The starting design is an antibody Fv set against the RQC P-site tRNA stabilizing factor of Bacillus subtilis.

Target sequence: MRLDKFLKVSRLIKRRTLAKEVADQGRISINGNQAKASSDVKPGDELTVRFGQKLVTVQVNELKDTTKKEEAANMYTILKEEKLGE

Starting design: VH: EVQLVQSGAEVKKPGASVKVSCKASGYTIKNEYMHWVRQAPGQGLEWIGGIQYRDGKTIYRRKFQGRVTMTADTSTSTVYMELSSLRSEDTAVYYCARFLFYILTYWGQGTLVTVSS VL: DVQVTQSPSSLSASVGDRVTITCRSSQSGPASKIARRLSWYLHKPGKAPQLLIYEGSIRLSGVPDRFSGSGSGTDFTLTISSLQPEDFATYYCMQSRKRPATFGQGTKVEIK

Residues are numbered sequentially along each chain, not by an antibody scheme. The structures and the direction of each binding change come from computation, and no measurement confirms them.

The Fv sits mostly on strands and loops. From CDR-H3, heavy-chain F101 rests among target G26, R27, I28, T48, R50 and L55, while the same loop also meets the target's tail, L84 to E86. CDR-H1 faces target N31, G32 and E46, and CDR-L2 reaches target R27, R50 and Q53. Each candidate is built on the running best, initially this design.

We begin with heavy-chain Y102N in CDR-H3, where the tyrosine lies against target Q34. Looking at this edit, the predicted binding verdict is neutral. The asparagine hydrogen-bonds to target Q34, perhaps an even trade for the ring's packing, and the starting design stays.

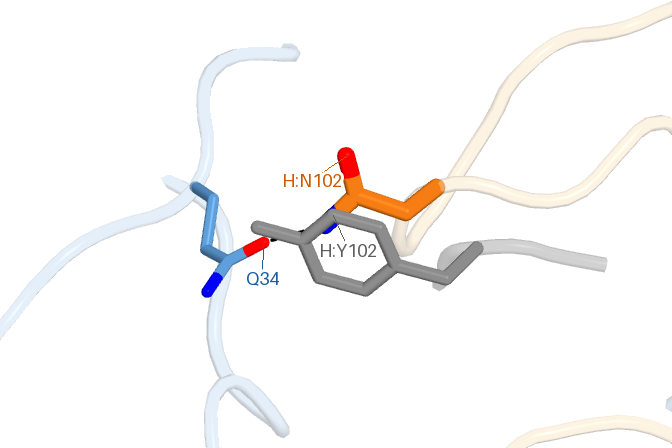
Heavy-chain Y102N beside target Q34, with the old side chain gray, the new one orange and the target blue. Here and below, any dashes link polar atoms that lie close in one sampled model; only those that persist from model to model count as bonds in the text.

Heavy-chain N31Y replaces a CDR-H1 asparagine that touches target N31 and G32 and hydrogen-bonds to target E46. Modelled in complex, the variant is seemingly no different as a binder, and it is not kept. Tyrosine also bonds to target E46, and its backbone bonds to that of target G32. Keeping the same partners may explain the tolerance.

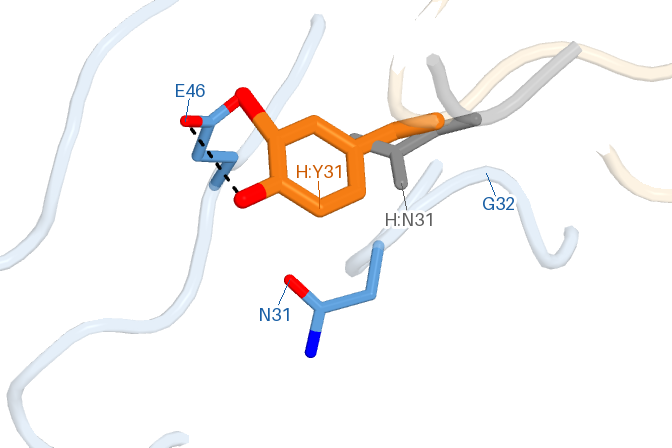
Heavy-chain N31Y with target N31, G32 and E46.

The next candidate pairs light-chain R36N in CDR-L1 with light-chain R59Y in CDR-L2. The first arginine leans on target Q25, and the second bonds through its backbone to target Q53. Introduce both and you get a predicted decline in binding, so neither stays. The new residues cannot be placed reliably, leaving the cause unknown.

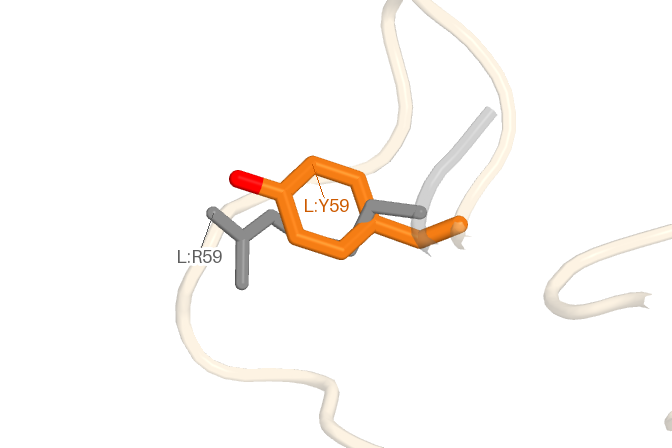
Light-chain R59Y, with no target residue near enough to draw.

Heavy-chain L100I alters a CDR-H3 leucine that only grazes target L55. With isoleucine present, the binder's hold is expected to tighten slightly, and this becomes the running best. Isoleucine brushes target T48, L55 and L84. Its branching may suit this largely nonpolar patch, though such faint contacts are thin evidence.

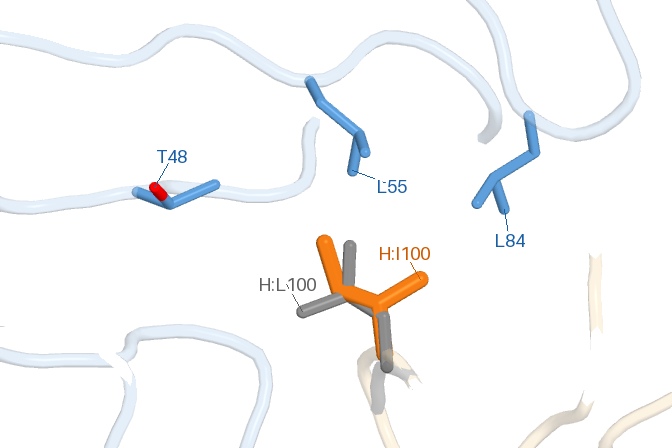
Heavy-chain L100I among target T48, L55 and L84.

In CDR-H1, heavy-chain Y27Q replaces a ring that just reaches target K80. The computed verdict on binding is neutral, and tyrosine stays. Glutamine hydrogen-bonds to target K80, but the salt bridge from heavy-chain K30 to target E46 disappears, so gains and losses may cancel.

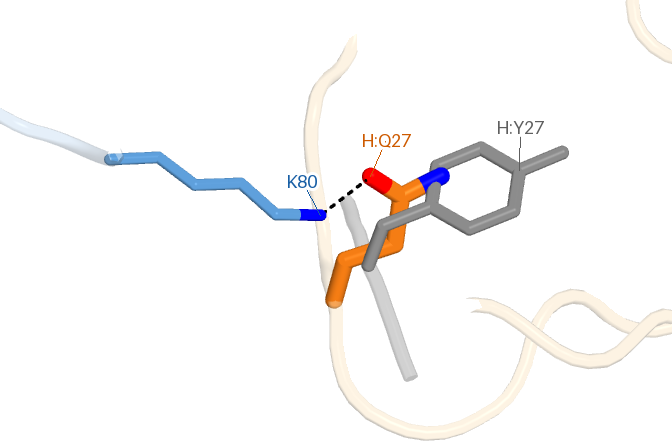
Heavy-chain Y27Q next to target K80.

Now take heavy-chain K30R and D55R together. The CDR-H1 lysine forms a salt bridge with target E46, while the CDR-H2 aspartate has no lasting contact. The modelled variant is seemingly a stronger binder, and both edits join the running best. Heavy-chain R30 keeps the bridge and lies against target E46, L79 and K80, while heavy-chain R55 meets target N31. Arginine's reach may help at either site, but we cannot divide the credit.

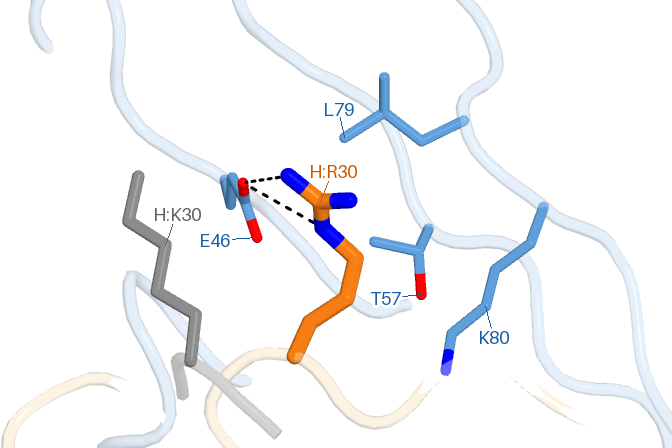
Heavy-chain K30R with target E46, T57, L79 and K80.

Heavy-chain R30T puts a short, uncharged side chain in place of the arginine paired with target E46. Introduce it and predicted binding declines, so arginine stays. Threonine touches target T57 and hydrogen-bonds to target K80, which apparently cannot replace the salt bridge and the contact with target L79.

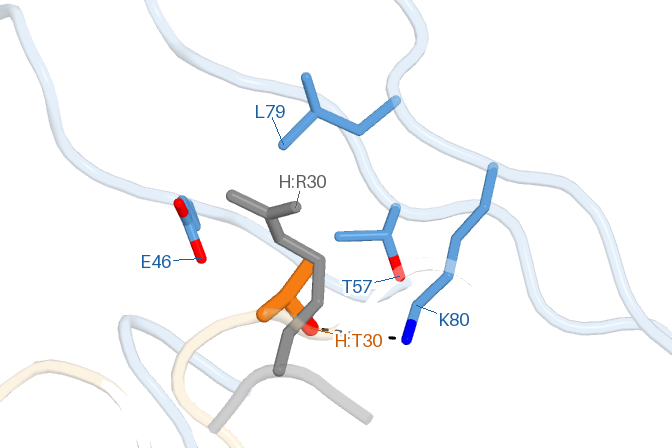
Heavy-chain R30T with target E46, T57, L79 and K80.

Heavy-chain F101E exchanges the ring nestled among target G26 to I28, T48, R50 and L55 for an acid. With glutamate present, the hold is expected to loosen greatly, and the edit is dropped. Glutamate forms a salt bridge with target R50 and touches target L55 and L84, but loses the ring's other partners. One charge pair probably cannot repay the lost packing and the cost of drawing a carboxylate out of water.

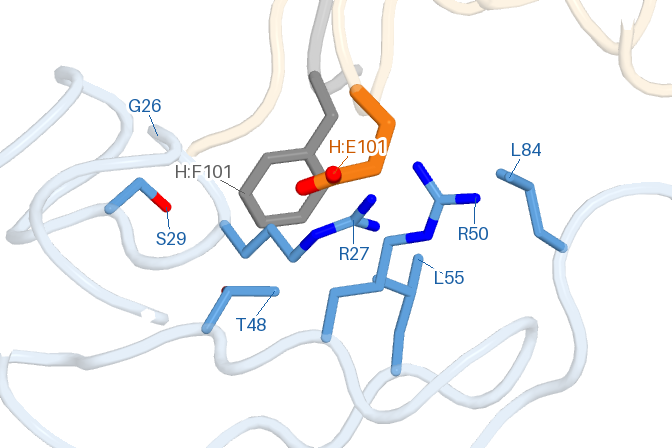
Heavy-chain F101E among target G26, R27, S29, T48, R50, L55 and L84.

Heavy-chain Y33W enlarges a CDR-H1 aromatic that has no consistent target partner. Here the predicted verdict is favorable, and the edit enters the running best. Tryptophan hydrogen-bonds to target N33 and the backbone of target G32, so it plausibly fits this loop better. Elsewhere, heavy-chain T105 gains contacts with target L84 and G85, which may contribute.

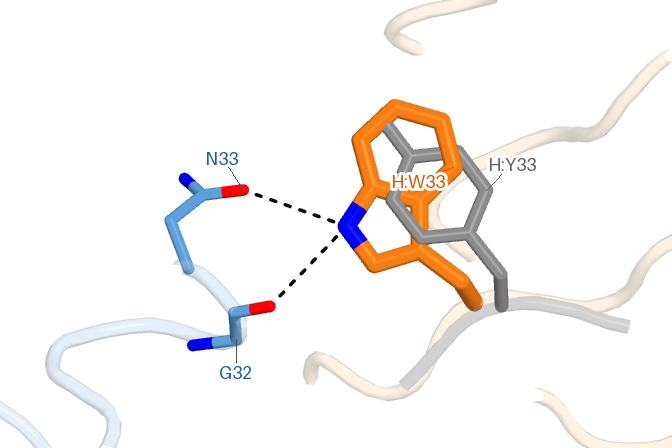
Heavy-chain Y33W beside target G32 and N33.

Another candidate combines heavy-chain Q52L in CDR-H2 with light-chain S57T in CDR-L2. The glutamine bonds to the backbone of target N31, and the serine makes no regular contact. As modelled, this variant seems to bind no differently, and neither edit is kept. Leucine skims target N31 to N33 and threonine stays unengaged, suggesting that the glutamine's bond is dispensable.

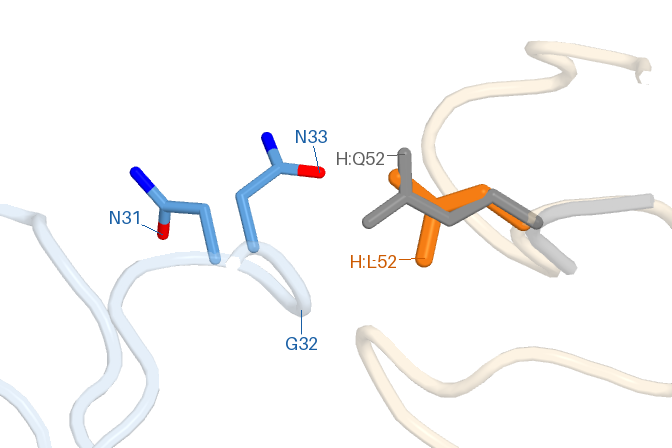
Heavy-chain Q52L with target N31, G32 and N33.

Heavy-chain Q52Y replaces that same glutamine, bonded to target N31, with a ring. Introduce it and you get a steep decline in predicted binding, so glutamine remains. Tyrosine presses on target N31 and G32 and hydrogen-bonds to target E46 and the G32 backbone, while heavy-chain R30 loses its salt bridge to that glutamate. The bulky newcomer seems to displace a more valuable interaction.

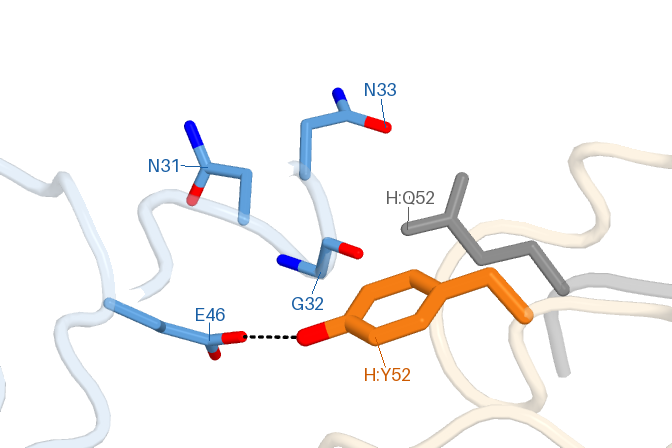
Heavy-chain Q52Y with target N31, G32, N33 and E46.

In CDR-H3, heavy-chain Y106W changes the ring lying along target G85 and E86. With tryptophan present, the grip is expected to hold steady, and the running best is unchanged. Tryptophan touches target E86 and bonds to its backbone, but hydrogen bonds lost elsewhere may offset this.

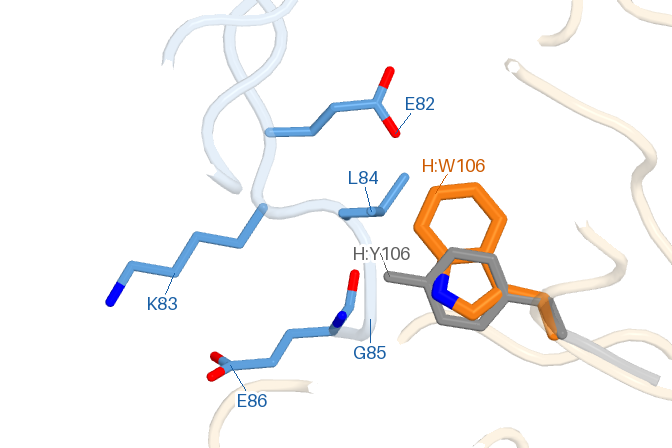
Heavy-chain Y106W along target E82 to E86.

Heavy-chain E32D shortens a CDR-H1 acid that pairs with target K80 and sits near the like-charged target E82. The computed verdict is unfavorable, so glutamate stays. Aspartate hardly reaches target K80 and the salt bridge is gone, suggesting that the charge needs sufficient length to be useful.

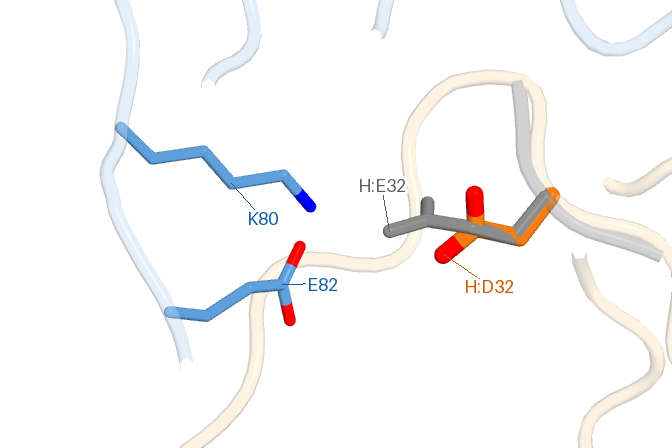
Heavy-chain E32D near target K80 and E82.

Heavy-chain R30Y substitutes a ring for the arginine spanning target E46, L79 and K80. The modelled variant is seemingly a weaker binder and is set aside. Tyrosine touches the same residues but forms no salt bridge. Taken with the threonine result, this points to a need for positive charge here.

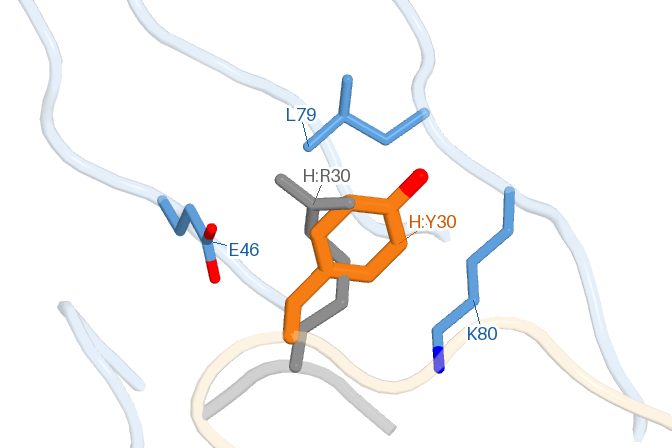
Heavy-chain R30Y with target E46, L79 and K80.

Consider heavy-chain N31H together with light-chain E55Y. The asparagine touches target N31 and bonds to target E46, and the CDR-L2 glutamate pairs with target R50. With both edits present, the hold is predicted to loosen greatly, and neither is kept. Histidine and tyrosine touch the same partners, but without the hydrogen bond or salt bridge, and heavy-chain W33 also loses its hydrogen bonds. These polar losses probably matter, though neither edit can be singled out.

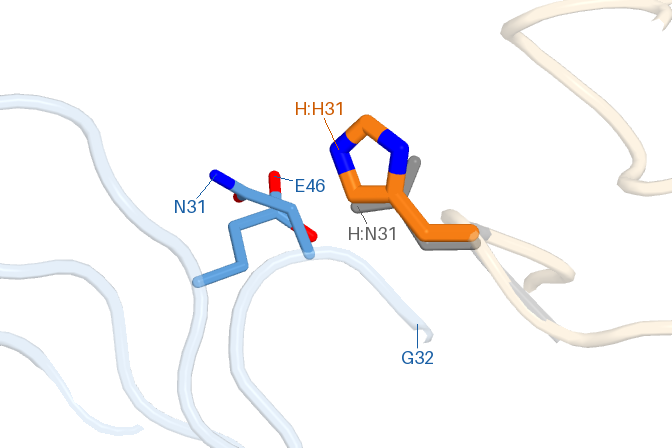
Heavy-chain N31H with target N31, G32 and E46.

The best design overall carries heavy-chain K30R, Y33W, D55R and L100I. It is predicted to bind far better than the start, and its interface is modelled with moderate confidence.

Final design: VH: EVQLVQSGAEVKKPGASVKVSCKASGYTIRNEWMHWVRQAPGQGLEWIGGIQYRRGKTIYRRKFQGRVTMTADTSTSTVYMELSSLRSEDTAVYYCARFIFYILTYWGQGTLVTVSS VL: DVQVTQSPSSLSASVGDRVTITCRSSQSGPASKIARRLSWYLHKPGKAPQLLIYEGSIRLSGVPDRFSGSGSGTDFTLTISSLQPEDFATYYCMQSRKRPATFGQGTKVEIK

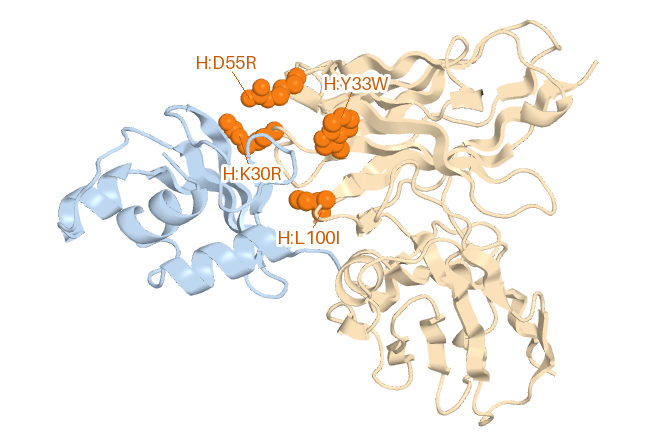
The final complex, with the target pale blue, the binder pale orange and side chains that differ from the start as orange spheres.

What does this target want from a binder? The predictions favor a nonpolar center, with phenylalanine at heavy-chain 101 and, marginally, isoleucine at heavy-chain 100. Around it they favor long charged side chains: heavy-chain R30 toward target E46, and heavy-chain E32 toward target K80. Tryptophan at heavy-chain 33 suits the target's G32 and N33 loop. Heavy-chain R55 and light-chain R36, E55 and R59 look worth keeping, although each was changed only alongside another edit.

Heavy-chain 27, 31, 102 and 106 each tolerate a replacement without predicted gain. The models argue against an acid at heavy-chain 101, an uncharged residue at heavy-chain 30, a shorter acid at heavy-chain 32 and a bulky ring at heavy-chain 52. Above all, they disfavor new contacts that come at the expense of the central packing or the salt bridges around it.